Substitutions in a minibinder designed against acylphosphatase

Target, acylphosphatase: MSDRTRAHVYVTGRVQGVFFRATTRDTAREEGADGWVKNLDDGRVEAVFEGPSAVVEAMVEFCHEGSPQARVEDVEVTEEDPEGIEGFEIRR

Starting design, a 66-residue minibinder: MKLTKKEIKWYIKFFKRPLRRLGVKDYSKLSREIIAEIASEMADPDDLELAIEILSQIAEYARENQ

Backbone model:
Amino acid sequence: MSDRTRAHVYVTGRVQGVFFRATTRDTAREEGADGWVKNLDDGRVEAVFEGPSAVVEAMVEFCHEGSPQARVEDVEVTEEDPEGIEGFEIRR
Amino acid sequence: MKLTKKEIKWYIKFFKRPLRRLGVKDYSKLSREIIAEIASEMADPDDLELAIEILSQIAEYARENQ
């Protein structure tokens, strides 16, 4: 079994301006997920999580909750082939 | 917006490391001018408005619980 998976995620709701990205980065680094998170011009948050399947699943679960002021309405998840990202960063 | 006590405690934990890095030790002494400066140094632009509000409420909470 492959030990590394990649999830590409779009989060819809009140998710910008509420520390969603910063909370995602802190959670990802604590859980050991690689990838990135960014705000989209249409108001959504886009993220990629790479790592062991359990870690990626934990990050997808986190996205349904987000930060305390976030109001998540939808989480769209697509599985992709890993790209070997190292570390987790907020992108522009 | 008014944060609950539980949310204030969550944000105190969330900001603890970045505030320590900026030399902030006593939250009860944060003035409005200092809060705006700290928020601009530690928060991404999109989160700045909320950062100012949260730091303001943390400071008020700290003063009330001295």

The site comprised a target loop bearing Gly17, Val18 and Phe19, the adjoining helix with Arg21 and Thr23, Asn39 on a strand, and a second loop bearing Pro68 and Gln69. The starting binder met it with an aromatic face of helix 1, nonpolar side chains of helix 3 and an acidic loop preceding helix 3. All structures and effects on binding were computed, not measured. Each variant was made from the best design so far and compared with it.

1. E7P replaced Glu7 in helix 1 of the binder, which formed a hydrogen bond with target Gln69. Predicted binding was much weaker, and the starting design was retained. Pro7 made no persistent contact with the target, although binder Tyr11 now reached target Phe19. Proline lacks a backbone amide hydrogen and restricts the chain, so disturbance of helix 1 may have mattered more than the lost bond to the target.

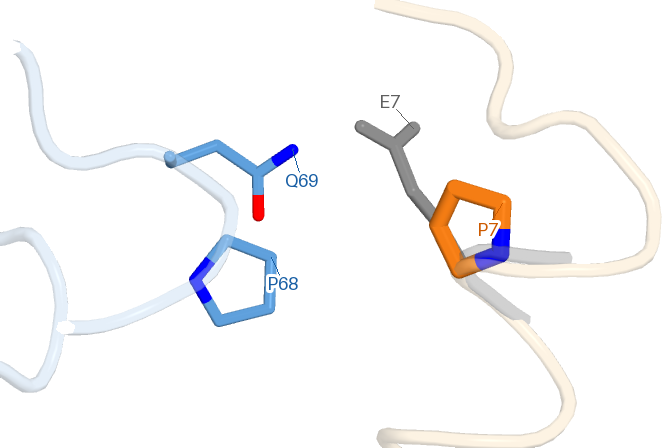
E7P near target Pro68 and Gln69, with the old side chain in gray, the new one in orange and target residues in blue. Dashes in these pictures mark polar contacts in a single prediction; the text goes by what most predictions agree on, which may be fewer bonds.

2. D47E lengthened binder loop residue Asp47, which lay against target Gly17 and Phe19, hydrogen-bonded to the backbone of Val18 and Phe19, and formed a salt bridge with Arg21. The substitution was predicted to improve binding and was carried forward. Glu47 kept these interactions except the bond to Val18. Binder Tyr11 shifted from target Gln69 to Phe19, while binder Phe15 and Ile54 lost contact with Phe19. The extra methylene may have let the carboxylate reach its partners in a more favorable geometry.

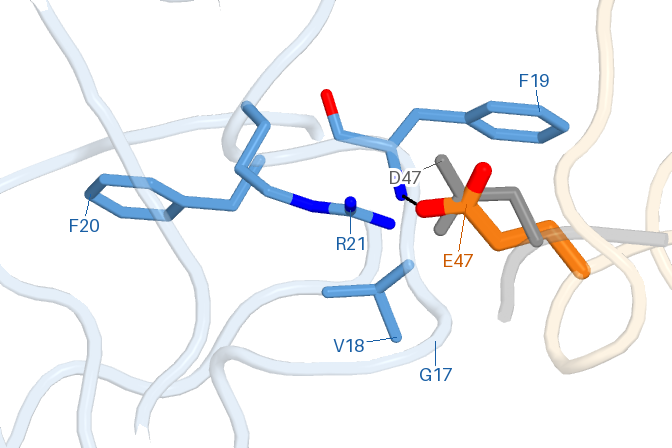
D47E with target Gly17, Val18, Phe19, Phe20 and Arg21.

3. L50K placed lysine in binder helix 3, where Leu50 rested against target Val18 and Phe19. The variant scored far below the best design so far. Lys50 still touched both residues, and binder Ile54 regained contact with Phe19. The likely cost lay in exchanging a branched hydrocarbon for a flexible, charged side chain that would be poorly solvated beside this nonpolar patch.

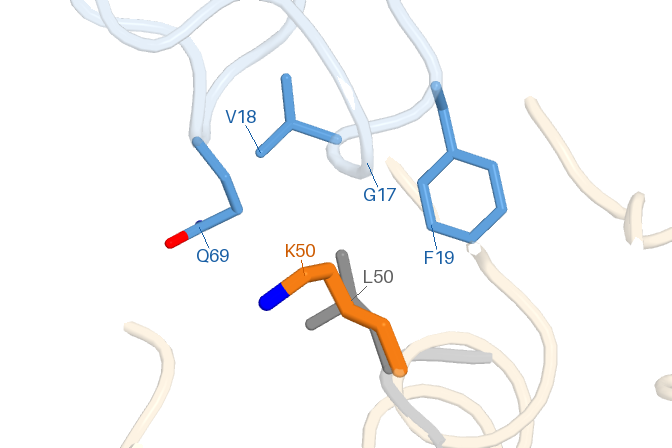
L50K with target Gly17, Val18, Phe19 and Gln69.

4. E7Y exchanged binder Glu7, still hydrogen-bonded to target Gln69, for an aromatic residue. Predicted binding was essentially unchanged, and Glu7 was kept. Tyr7 leaned against target Pro68, while binder Tyr11 gained packing and a hydrogen bond with Gln69. The glutamate's bond thus appeared replaceable, consistent with proline having acted mainly through the backbone.

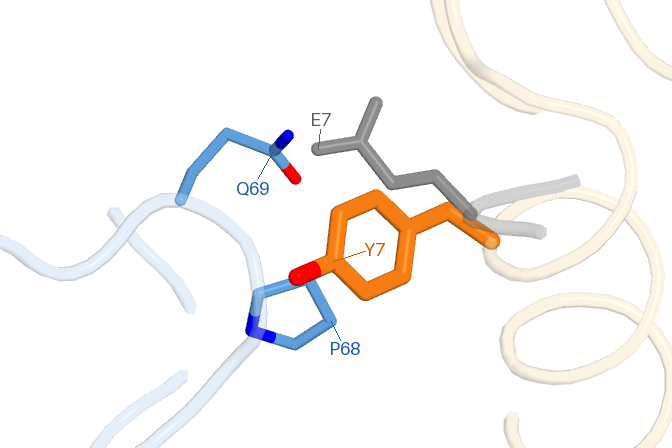
E7Y beside target Pro68 and Gln69.

5. D46Q removed the charge of binder loop residue Asp46, which formed a salt bridge with target Arg21 and a hydrogen bond to the Gly17 backbone. The variant scored about level with the best design so far and was not adopted. Gln46 only grazed target Gln16 and Gly17, while binder Phe15 and Met42 gained contact with target Phe19. Either the aspartate's interactions contributed little on balance, or the new packing offset their loss.

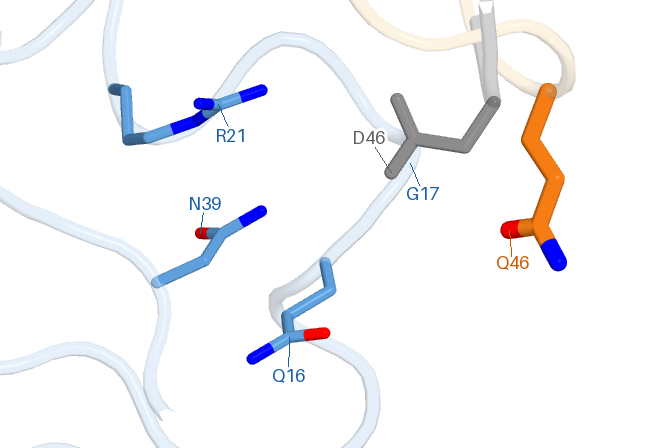
D46Q with target Gln16, Gly17, Arg21 and Asn39.

6. I52E introduced an acid in binder helix 3 in place of Ile52, which had no lasting contact with the target. Predicted binding was stronger, and D47E/I52E became the best design so far. Glu52 did not engage the target either, so the contacts did not explain the gain. An effect on the helix or on the binder's overall charge was possible.

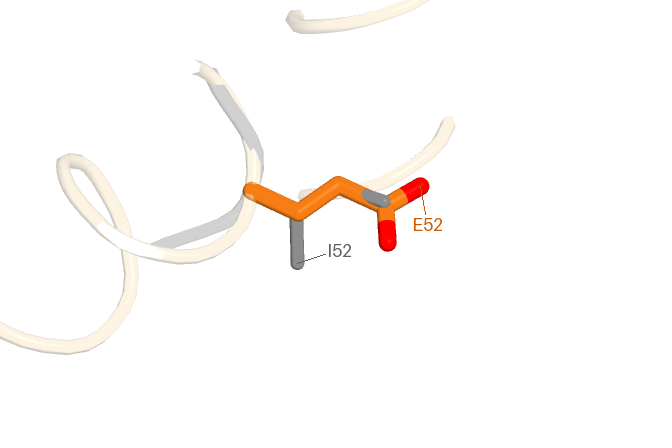
I52E, with no target residue near enough to be drawn.

7. Y11V put a small, β-branched residue in binder helix 1, where Tyr11 touched target Phe19 and Pro68. It was predicted to impair binding severely. The variant could not be placed reliably on the target, so its contacts could not be described. Valine was presumably too short to span the two target loops as the ring had, and it is also less suited to a helix.

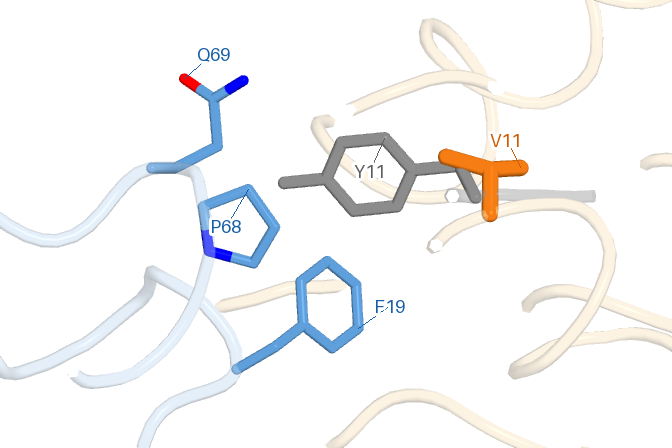
Y11V with target Phe19, Pro68 and Gln69.

8. D44Y replaced binder loop residue Asp44, which formed salt bridges with target Arg21 and Arg92. Predicted binding remained about the same, and Asp44 was retained. Tyr44 lay against target Arg21 and Ile90, while binder Ala43 lost contact with target Phe19. Packing by the ring may have compensated for the ion pairs, which often contribute little when exposed to water.

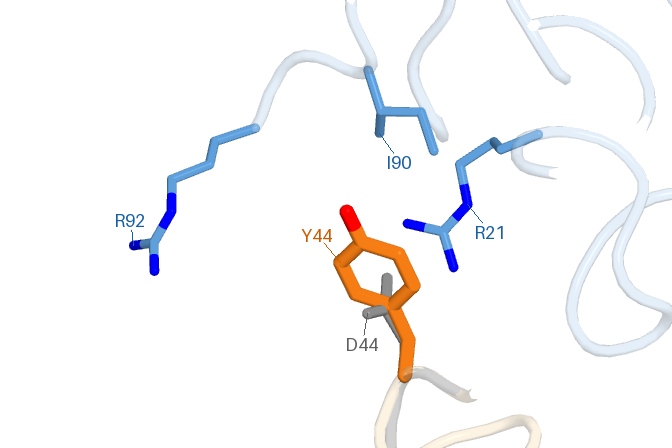
D44Y with target Arg21, Ile90 and Arg92.

9. W10R substituted arginine for Trp10 of binder helix 1, whose side chain met target Thr23 and Pro68. This variant scored far below the best design so far. Arg10 reached Pro68 but not Thr23, and binder Asp46 lost its bond to the target Gly17 backbone, although binder Ile54 gained contact with target Phe19. A flexible, charged side chain probably could not replace the broad nonpolar surface of the indole.

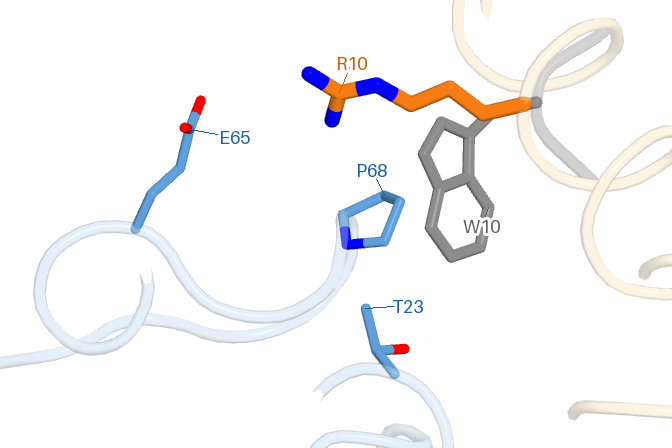
W10R with target Thr23, Glu65 and Pro68.

10. E47I removed the carboxylate of binder Glu47, which touched target Gly17 and Phe19, hydrogen-bonded to the Phe19 backbone and paired with Arg21. Much weaker binding was predicted. Ile47 preserved the packing but neither polar interaction, and neighboring Asp46 lost its bond to target Gly17. Target Phe19 gained binder Phe15 and Ile54 as partners and lost Ala43. Nonpolar contact apparently could not substitute for an acid that engaged both backbone and arginine.

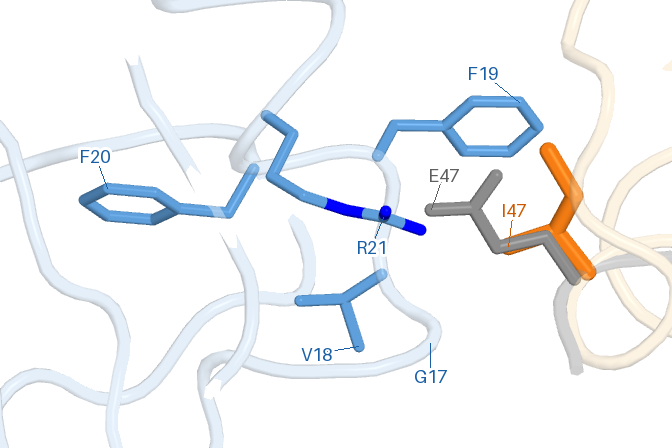
E47I with target Gly17, Val18, Phe19, Phe20 and Arg21.

11. F14N placed a small amide in binder helix 1, where Phe14 sat against target Phe19 and Ala22. The substitution was predicted to impair binding greatly. Asn14 held no consistent contact with the target, and binder Tyr11 also lost Phe19. New contacts from binder Phe15 and Ile54 to target Phe19, and from binder Leu50 to target Gln69, did not compensate. The ring at position 14 probably formed an important part of the nonpolar enclosure around Phe19.

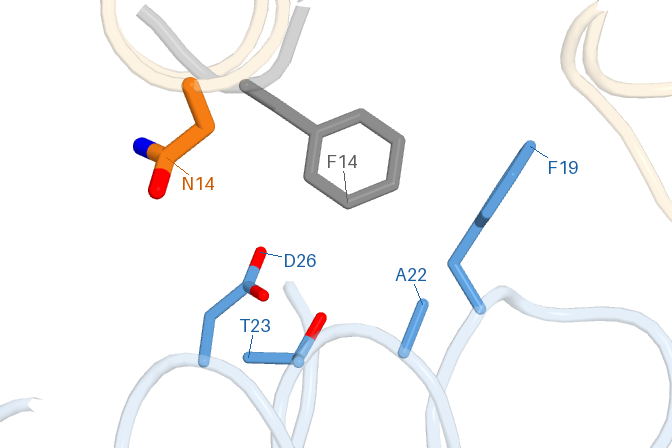
F14N with target Phe19, Ala22, Thr23 and Asp26.

12. D46Y introduced a ring at binder Asp46, the loop residue bonded to target Arg21 and the Gly17 backbone. Predicted binding was far weaker. Tyr46 formed no stable contact with the target, and binder Ala43 parted from target Phe19. Because glutamine had given up the same polar interactions without penalty, albeit before I52E, the likelier cause was poor accommodation of a bulky aromatic group at this point in the loop.

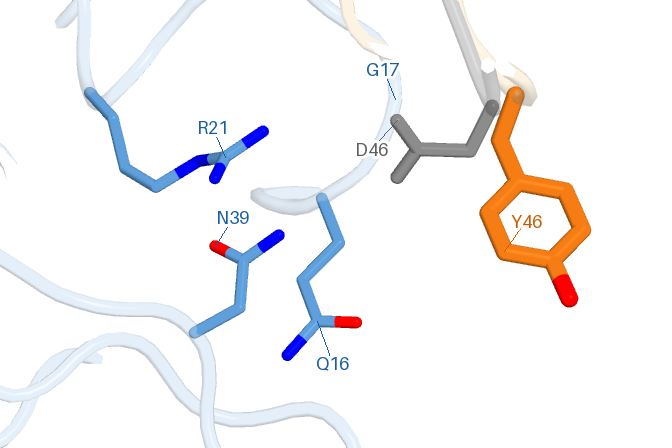
D46Y with target Gln16, Gly17, Arg21 and Asn39.

13. E47L exchanged binder Glu47, the partner of target Gly17, Phe19 and Arg21, for leucine. The variant scored far below the best design so far. Leu47 touched Gly17 and Phe19 but made no backbone hydrogen bond or salt bridge, and binder Asp46 again lost its bond to Gly17. Around target Phe19, binder Met42 and Ile54 replaced Tyr11 and Ala43. Similar results with leucine and isoleucine pointed to the missing carboxylate more than to side-chain branching.

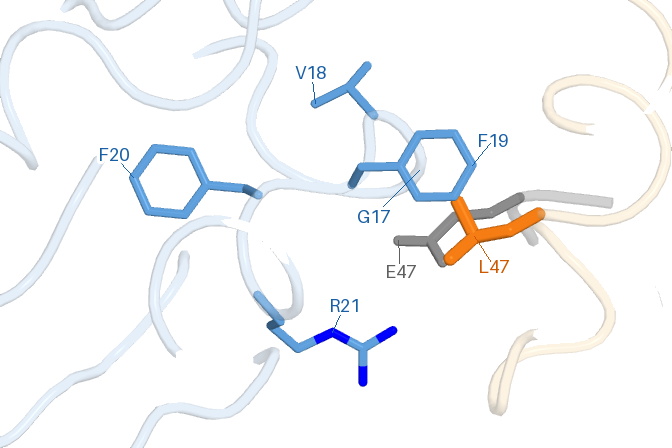
E47L with target Gly17, Val18, Phe19, Phe20 and Arg21.

14. D44S put a small hydroxyl residue in the binder loop in place of Asp44, which paired with target Arg21 and Arg92. No appreciable change in binding was predicted, and the substitution was not carried forward. Ser44 hydrogen-bonded to Arg21, while binder Ala43 lost target Phe19 and binder Asp46 lost its bond to target Gly17. Together with D44Y, this suggested that position 44 did not need a charge.

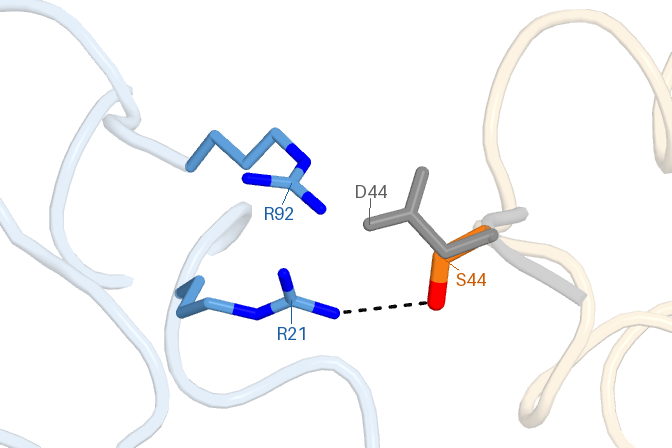
D44S beside target Arg21 and Arg92.

15. A51Q enlarged Ala51 in binder helix 3, whose methyl group touched target Phe19. Predicted binding became much weaker. Gln51 still met Phe19, but the surrounding contacts shifted: binder Phe15 gained that ring, binder Ala43 lost it, and binder Tyr11 packed and hydrogen-bonded with target Gln69. The longer, polar side chain probably crowded a space suited to a methyl group and displaced the binder.

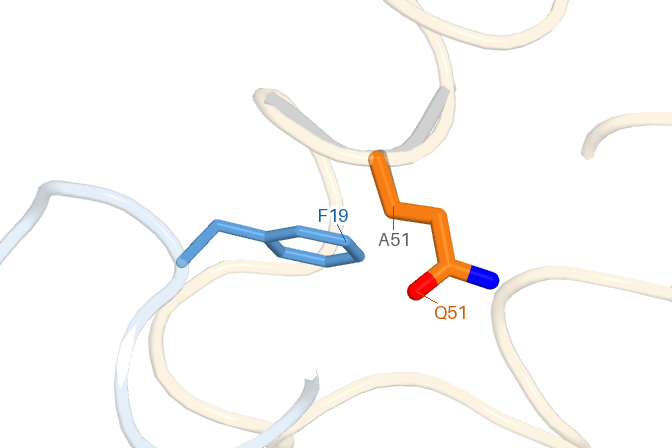
A51Q beside target Phe19, with the old binder superposed on the new pose.

16. M1R changed the binder's N-terminal Met1, which lay against target Gln69. It was predicted to impair binding, though less severely than the other unfavorable substitutions. Arg1 did not stay in contact with the target, and binder Ala43 lost target Phe19. The loss of modest packing at the edge of the interface may have accounted for the difference.

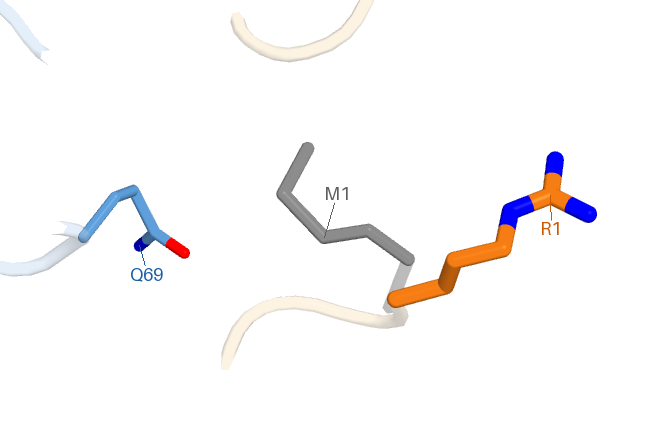
M1R beside target Gln69.

The best design overall was D47E/I52E, with a confidently modelled interface and much stronger predicted binding than the starting design.

Final sequence: MKLTKKEIKWYIKFFKRPLRRLGVKDYSKLSREIIAEIASEMADPDELELAEEILSQIAEYARENQ

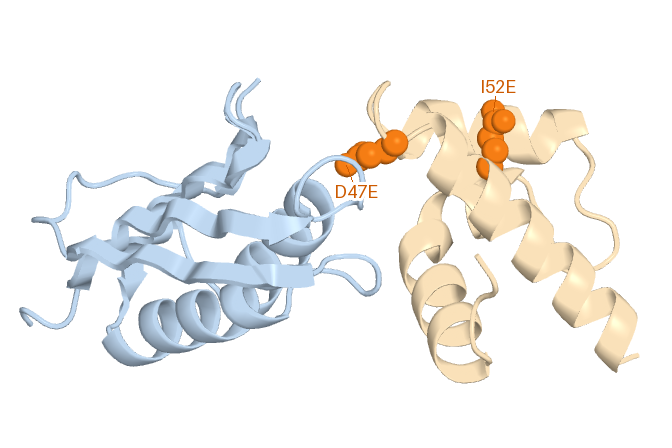
The final complex, with the target in pale blue, the binder in pale orange and the side chains changed by D47E/I52E as orange spheres.

Taken together, the predictions favored a binder that surrounded target Phe19 with nonpolar side chains and placed an acid between its backbone and Arg21. On binder helix 1, they favored large aromatic residues: Trp10 against target Thr23 and Pro68, Tyr11 between target Phe19 and Pro68, and Phe14 against target Phe19 and Ala22. On helix 3, they favored hydrophobic Leu50 and small Ala51. Each of these preferences rested on a single alternative. Binder position 47 appeared to be the main polar anchor, with glutamate preferred to aspartate and strongly preferred to leucine or isoleucine. Glutamate was also favored over isoleucine at position 52, without a direct contact to explain it, and methionine over arginine at position 1.

Other binder positions were more permissive: 44 accepted tyrosine or serine, 46 accepted glutamine and 7 accepted tyrosine, all without predicted gain. The changes to avoid were proline at 7, loss of the rings at 10, 11 or 14, a bulky aromatic at 46, an aliphatic residue at 47, a positive charge at 50 and a long polar side chain at 51. Additional contacts with target Phe19 often accompanied weaker predicted binding, so the chemistry and fit of each side chain were a better guide than contact alone.